# Shaping a nanobody against the GEI-17 PINIT domain

The nanobody covers a patch of β-strands and neighboring loops on the PINIT domain of GEI-17, an E3 SUMO-protein ligase from Caenorhabditis elegans. This surface offers nonpolar side chains to rest against, backbone groups available for hydrogen bonding, and a scattering of charges.

Target sequence: KSNRPKKMYADNFEPLPLPFYDVISVLLKPVELHSSDSPTLKQTKQLQFPFLLTAEHISKISYRADVTPLPRYELQLRFFNLTEPVQGPQKDDFPLNCYARVDDSVVQLPNVIPTNKTNAEPKRPSRPVNITSNMNRYKKEHTVAVEWLADKRVWAAGVYFVHRV

Starting nanobody: EVQLVESGGGLVQPGGSLTLSCAASGFTFSDAIMAWYRQAPGKKRELVAGIFSSGNTLYMDSVKGRFTISRDNAKNSVYLQMNSLRAEDTAVYYCAAIVADPYDNEYYWGQGTLVTVSS

Structure prediction before any mutation:
């Protein structure tokens, strides 16, 4: 019997496959970035999760750029909007005031798209975040930390080891 | 089969102390990241403390200075010493193991042990 304990993972959705990447490893299955505890007030929330790289992962991401100018392997941090109801595969999308780091290294998120609308919510391009440069290639053990401004929406974040085709 | 068995939960008054223990089997314990997570009523499960194979630790901000995670690789066990307990520490506490297999990180969870901090 598989009476697994309740999970913190964001179940009931499928990440949209990325046509130029094959997922080799899932290092953090998407975890839920919860809504605000208040029905009317937004709240800054934060979560952090440890994850591991194997010696093989480290070898593949540590390849010197002077031998191959375009690395074939990378680590991706992906965010998803899971506000109910969720239908079909979910593309990357970012919560408000999103901030991330790997260990002590601040992750560069896609820049907010400029807009002239005065009441428009900030948006970022829908793509994964390459966090490979944030990794100390001599370390196997890492922590990803995510901070966001929680509202009534539900989000998710996961970490993937991928191969660019 | 991976098993994580928590013990040590109970009822304690504010300001009191408890020690949680987790006995592990079914994986190479010394290679794993071990952690304690908690889930309060109506809340999502959150990391409380982690301890890497190196012995390095991490803690959520609200428990720093009050909680101490430790591991004993000879006994395949991880512990959480909880001091200066507060009502907001009330939760089910879960032992977790993060284990690398050839392709994925797998997160394994125990069944949980209830900690209630109440007058």
């Amino acid at each position: 019997k598989s009476n697994r304990p309740k999970k913190m993972y964001a179940d009931n959705f499928e990440p949209l496959p990325l046509p130029f990447y094959d997922v080799i490893s899932v290092l953090l299955k998407p975890v839920e970035l919860h809504s605000s505890d208040s029905p009317t007030l937004k709240q800054t929330k934060q979560l952090q999760f440890p994850f591991l790289l194997t010696a093989e992962h480290i070898s593949k991401i540590s390849y010197r750029a002077d031998v191959t100018p375009l690395p074939r392997y990378e680590l991706q941090l992906r965010f998803f909007n899971l506000t109910e109801p969720v239908q079909g595969p979910q593309k990357d999308d970012f919560p408000l005031n999103c901030y991330a780091r790997v260990d002590d290294s601040v992750v560069q998120l896609p820049n907010v798209i400029p807009t002239n609308k005065t009441n428009a919510e900030p948006k970022r391009p829908s793509r994964p975040v390459n966090i490979t440069s944030n990794m100390n290639r001599y370390k196997k053990e890492h922590t990803v930390a995510v901070e966001w401004l929680a509202d009534k929406r539900v989000w998710a974040a996961g970490v993937y080891f991928v191969h660019r085709v | 089969e991976v098993q994580l068995v928590e013990s040590g939960g109970g009822l304690v008054q504010p300001g009191g102390s408890l020690t949680l223990s987790c006995a592990a089997s079914g994986f190479t314990f010394s290679d794993a990241i071990m952690a304690w997570y908690r889930q309060a009523p109506g809340k999502k499960r959150e990391l409380v403390a982690g301890i890497f194979s190196s012995g390095n630790t991490l803690y959520m901000d609200s428990v720093k200075g009050r909680f101490t995670i430790s591991r004993d690789n000879a006994k395949n066990s991880v512990y959480l010493q909880m001091n200066s307990l507060r009502a907001e520490d009330t939760a089910v506490y879960y032992c977790a193991a993060i284990v690398a297999d050839p392709y994925d990180n797998e997160y394994y969870w125990g069944q949980g042990t209830l900690v209630t901090v109440s007058s």

At the start, binder I33 in CDR1, F52 in CDR2 and I98 in CDR3 gather around target P50. CDR2 also hydrogen bonds to target E141, while CDR3 runs along the strand carrying target S25 and V26. Framework residues reach farther out, including binder W109 against target P5 and M8.

Each variant makes a substitution in the best design so far. All structures and effects on binding are computed rather than measured, and they may be mistaken.

## 1. Y103D

With Y103D in CDR3, the nanobody is predicted to bind worse than the starting design. The tyrosine uses its backbone to hydrogen bond to target S25. Aspartate keeps that bond and adds a backbone pairing with target V26.

Elsewhere the binder picks up contacts with target K1, S2 and H142, but binder I33, Y37 and L47 part from target F51, F49 and Q48, respectively. A short, charged side chain here may change how the nanobody sits, at a cost that the added hydrogen bonding does not repay. The starting design stays.

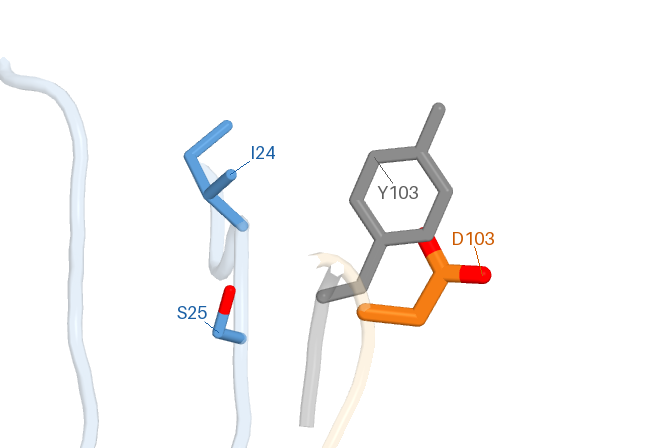
Y103D beside target I24 and S25, with the old side chain in gray, the new one in orange and target residues in blue. In every panel, a dashed line is a polar contact in that particular model; the text counts only contacts that most of the models share.

## 2. I33F

The CDR1 substitution I33F is predicted to improve binding. Isoleucine touches target P50, F51, L52 and E141, whereas phenylalanine rests on P50 alone. Its neighbors adjust: binder F52 reaches target L52, and binder S54 hydrogen bonds to target E141 through both backbone and side chain. Some packing disappears, including that of binder I98 on target P50.

Aromatic faces often stack well on proline rings, so the benefit may come from a better match to target P50 and a better seated CDR2. A residue can touch less of the target and still serve the design well. I33F is carried forward.

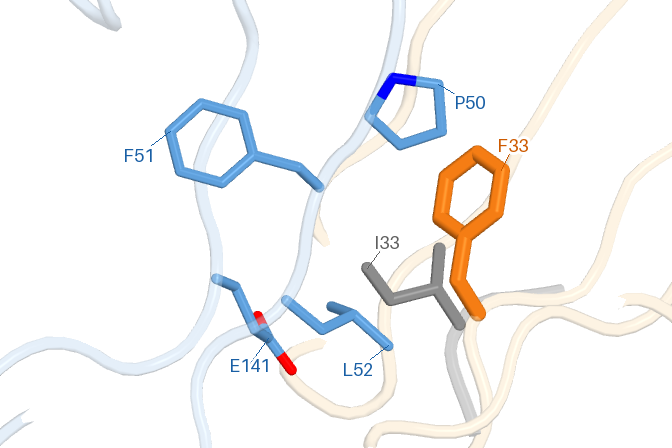
I33F with target P50, F51, L52 and E141.

## 3. F52Y

F52Y, in CDR2, is predicted to bind worse than the best design so far. Tyrosine preserves the ring's contacts with target P50, L52 and E141. It also lies against target H142 and forms hydrogen bonds to that residue's backbone and to target T143.

Across the interface, however, binder N105 loses its backbone pairing with target V26 and its contact with L27. Making room for the hydroxyl may pull CDR3 out of register. A buried hydroxyl also gives up bonds to water, so its new bonds need not be a net gain. The binder keeps F52.

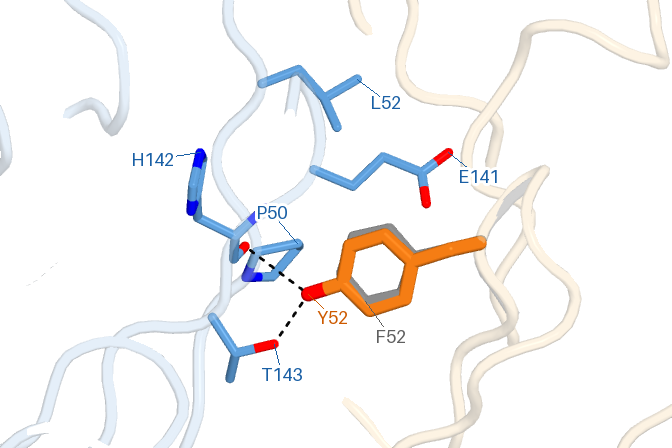
F52Y among target P50, L52, E141, H142 and T143.

## 4. A100Y

Predicted binding becomes far worse with A100Y in CDR3. The alanine's methyl group sits against target L52. With tyrosine, the nanobody cannot be placed reliably on the target, so there are no new contacts to interpret.

The likely explanation is that a space suited to a methyl group cannot hold an aromatic ring. Binder A100 is retained.

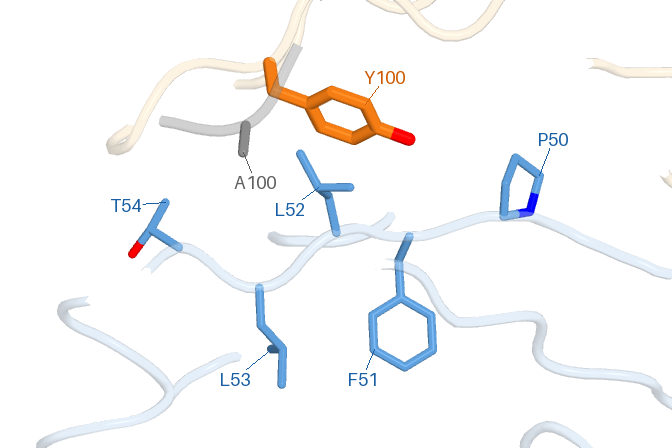
A100Y near target P50, F51, L52, L53 and T54.

## 5. I98Y

The I98Y variant, altered near the beginning of CDR3, is predicted to bind worse. In the best design so far, the isoleucine leans on target L52, and tyrosine meets target P50 instead.

The framework gains contacts with target P5 and K6. Meanwhile, binder K44 loses its salt bridge to target E32, binder S54 its backbone bond to target E141, and binder W109 its contact with target P5. The larger ring may fit poorly around target P50, where binder F33 and F52 already sit, and shift the whole nanobody. The substitution is dropped.

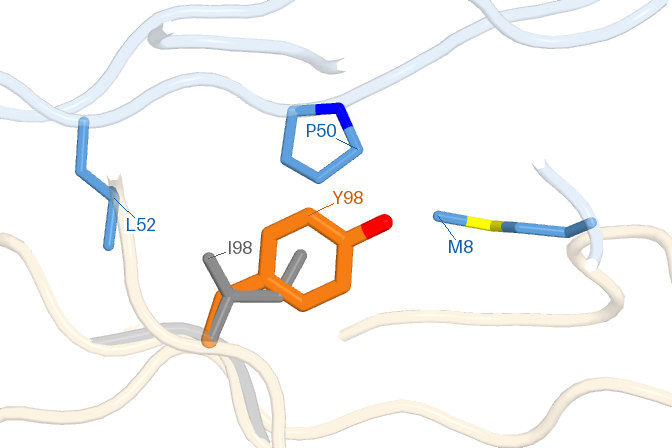
I98Y with target M8, P50 and L52.

## 6. F52W

F52W in CDR2 gives a nanobody predicted to bind far worse. Phenylalanine spans target P50, L52 and E141, but the tryptophan variant has no dependable modelled arrangement on the target.

Taken with F52Y, this suggests that being aromatic is not enough at this site. Both replacements add bulk and a polar group, and the larger one fares worse. Phenylalanine stays.

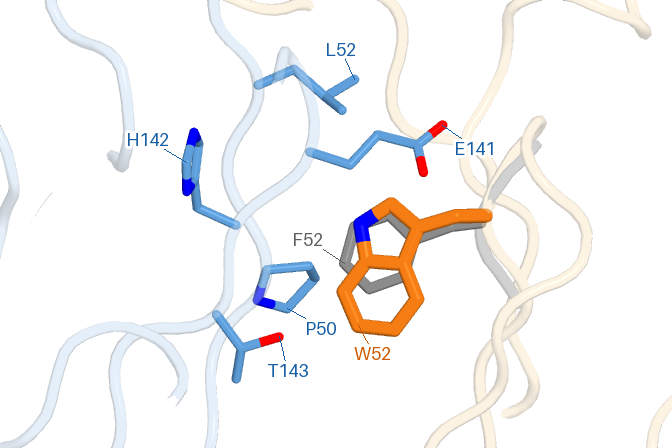
F52W beside target P50, L52, E141, H142 and T143.

## 7. Y103M

Y103M in CDR3 leaves predicted binding about the same. Methionine makes the same backbone hydrogen bond to target S25 as tyrosine. Binder F33 gains contact with target L52 and the framework with target P5 and K7, while binder N105 loses contact with target L27 and its bonds to the backbones of V26 and L52.

These shifts may roughly cancel. Because binder position 103 engages the target through its main chain, another large, uncharged side chain can plausibly stand in where aspartate could not. The design keeps Y103.

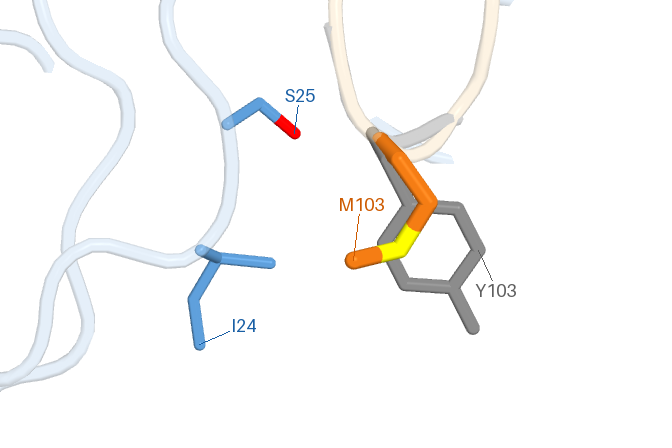
Y103M next to target I24 and S25.

## 8. F52R

With F52R, the nanobody is predicted to bind much worse. The CDR2 ring that lay against target P50, L52 and E141 is gone, and no trustworthy complex emerges.

Arginine could in principle pair with target E141, but that offers no rescue here. A long, charged side chain is probably a poor replacement for a compact ring covering proline and leucine. This variant is set aside.

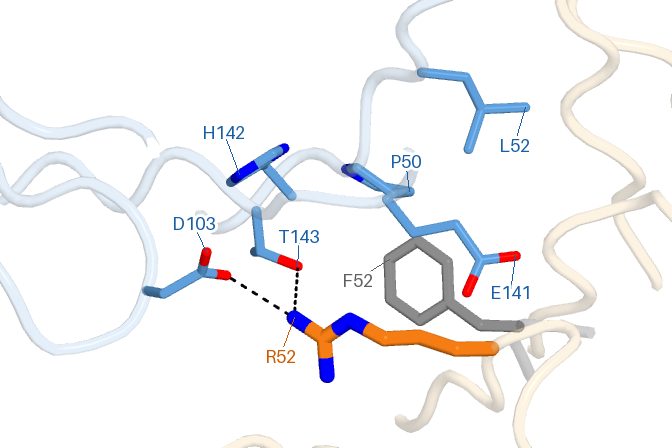
F52R with target P50, L52, D103, E141, H142 and T143.

## 9. I98W

I98W in CDR3 is predicted to bind far worse. Like tyrosine, tryptophan trades the isoleucine's contact with target L52 for one with P50. Binder P102 loses its backbone bond to target H57, binder Q111 leaves target N3, and binder K44 is brought close to target K7, another positive charge.

Binder F33 does reach target L52, but this evidently fails to compensate. The predicted penalty grows from tyrosine to tryptophan, which points to crowding. Binder I98 remains.

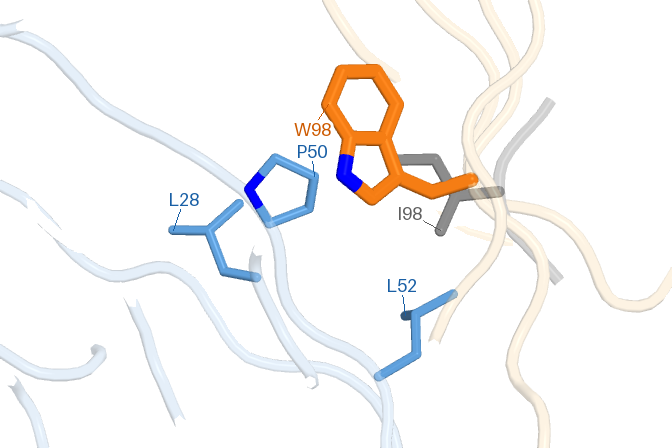
I98W near target L28, P50 and L52.

## 10. S54D

The CDR2 substitution S54D makes predicted binding slightly worse. Serine hydrogen bonds to target E141 through its backbone and hydroxyl. Aspartate loses these bonds and puts a negative charge beside the glutamate.

Repulsion and lost hydrogen bonding are the likely causes. New contacts, such as those between binder Q39 and target K6, may soften the effect. Serine is kept.

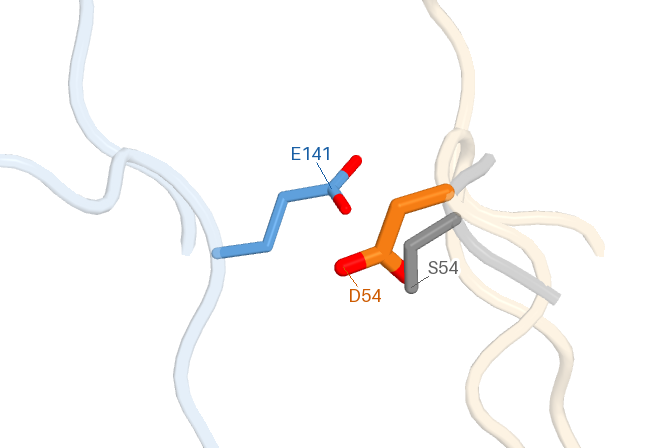
S54D beside target E141.

## 11. D104Y

D104Y in CDR3 is predicted to bind slightly better. Aspartate touches target V26 and hydrogen bonds to its backbone. Tyrosine keeps the packing and gives up the bond. Binder R45, N105 and Y107 gain contacts with target P5, L52 and M8, respectively, while binder Y103 loses its backbone bond to target S25.

An aromatic ring may suit the nonpolar valine better than a carboxylate, which is costly to remove from water. D104Y joins I33F in the best design so far.

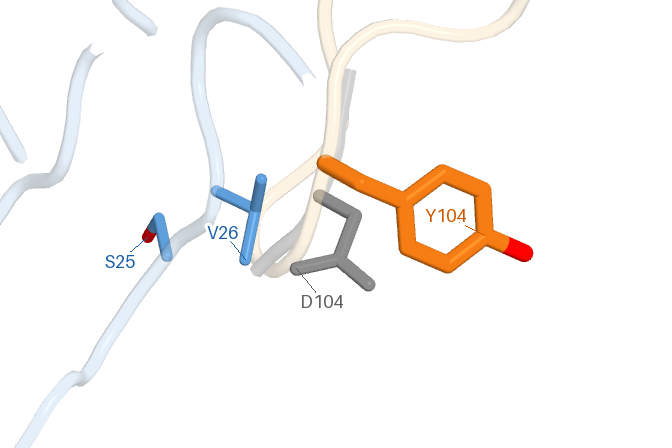
D104Y with target S25 and V26.

## 12. Y103W

Adding Y103W to I33F+D104Y makes little difference to predicted binding. In this background, the CDR3 tyrosine pairs backbone to backbone with target V26. Tryptophan preserves that pairing and also reaches target P5 and M8, while binder Y104 gains contacts with target P5 and K7.

In exchange, binder R45 and Y37 let go of target P5 and M8, respectively. The same patch is thus covered by different binder residues, which may explain the even result. Y103W is not adopted.

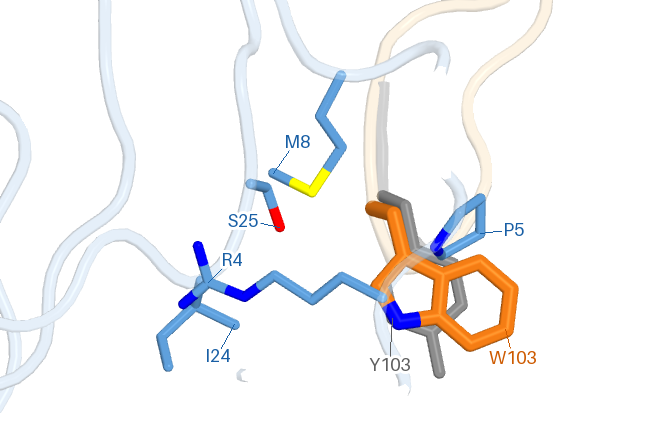
Y103W among target R4, P5, M8, I24 and S25.

## 13. P102D

Predicted binding is slightly better with P102D in CDR3. The proline's backbone hydrogen bonds to target S25 and H57. Aspartate maintains these bonds, adds one to target T54, and touches E56 in the adjoining target helix.

The threonine hydroxyl is a natural partner for a carboxylate, and binder Y104 also gains contact with target K29. The negative charge of target E56 may limit the benefit. P102D is carried forward.

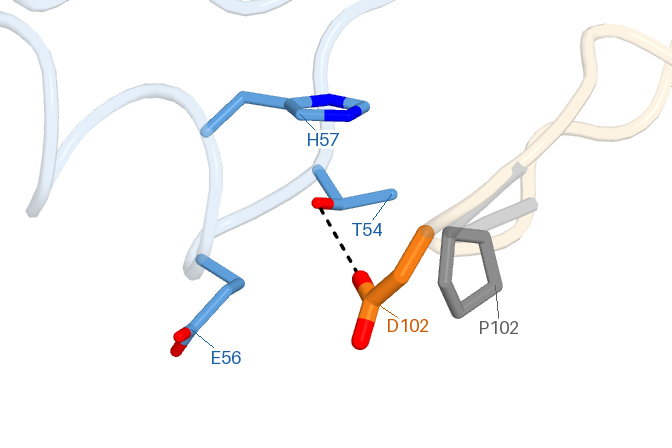
P102D beside target T54, E56 and H57.

## 14. A100Y

A100Y, now made in I33F+P102D+D104Y, is again predicted to bind far worse. Alanine still nestles against target L52, and the tyrosine variant again yields no credible placement.

The substitutions nearby in CDR3 have apparently made no room for a ring. Seeing the same outcome in both backgrounds strengthens the inference of a tight local fit. Alanine stays.

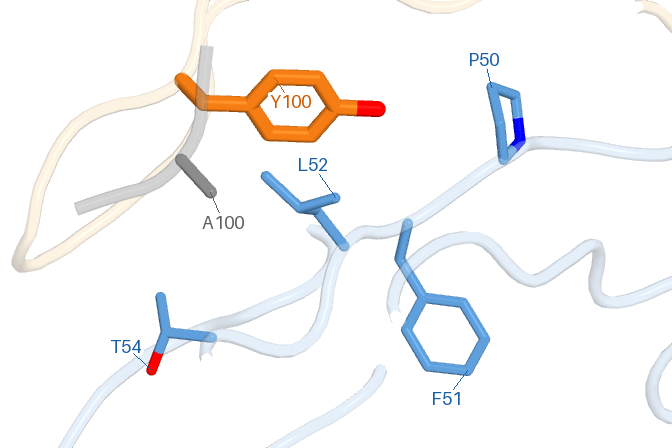
A100Y with target P50, F51, L52 and T54.

## 15. I98N

The CDR3 variant I98N is predicted to bind worse. By now the isoleucine only grazes target P50 and L52, and asparagine only brushes L52, so direct contacts explain little.

Elsewhere, binder L58, D102 and N105 lose packing against target P50, E56 and L52, respectively, although binder F33 and Q39 gain contacts. Isoleucine may support the shape of CDR3 in a way that neither a polar amide nor a bulky ring can. The substitution is rejected.

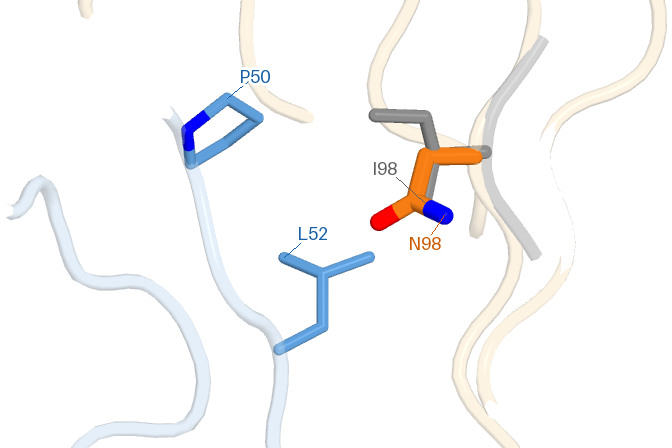
I98N near target P50 and L52.

## The final design and what the target wants

The best design overall is I33F+P102D+D104Y, which is predicted to bind far better than the starting nanobody.

Final sequence: EVQLVESGGGLVQPGGSLTLSCAASGFTFSDAFMAWYRQAPGKKRELVAGIFSSGNTLYMDSVKGRFTISRDNAKNSVYLQMNSLRAEDTAVYYCAAIVADDYYNEYYWGQGTLVTVSS

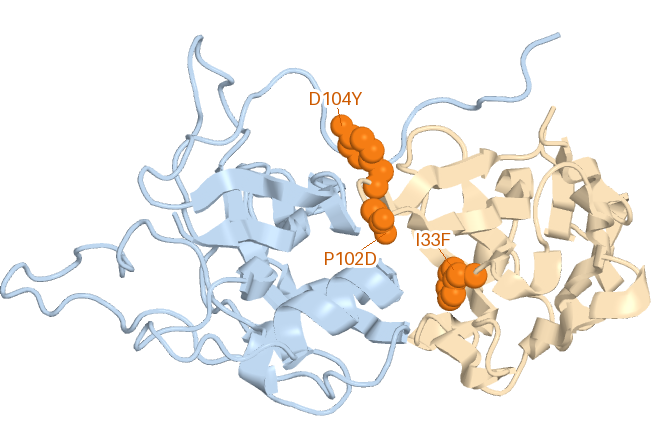
The whole final complex, with the target in pale blue, the binder in pale orange and the side chains of I33F+P102D+D104Y as orange spheres.

The predictions favor closely fitted, nonpolar side chains around target P50 and L52: phenylalanine at binder positions 33 and 52, isoleucine at 98 and alanine at 100. They argue against extra bulk or polarity at 52, large rings or asparagine at 98, and tyrosine at 100.

Around this center, they favor serine at binder position 54 to hydrogen bond with target E141, aspartate at 102 to reach target T54, and tyrosine at 104 to lie against target V26 and K29. Each of these preferences is slight. Binder Y103 and N105 pair with the backbone of target V26, and position 103 accepts tyrosine, methionine or tryptophan about equally. Aspartate is best avoided at binder positions 54 and 103. Above all, the predictions favor preserving the fit over target P50 and L52, even when a larger side chain offers new contacts.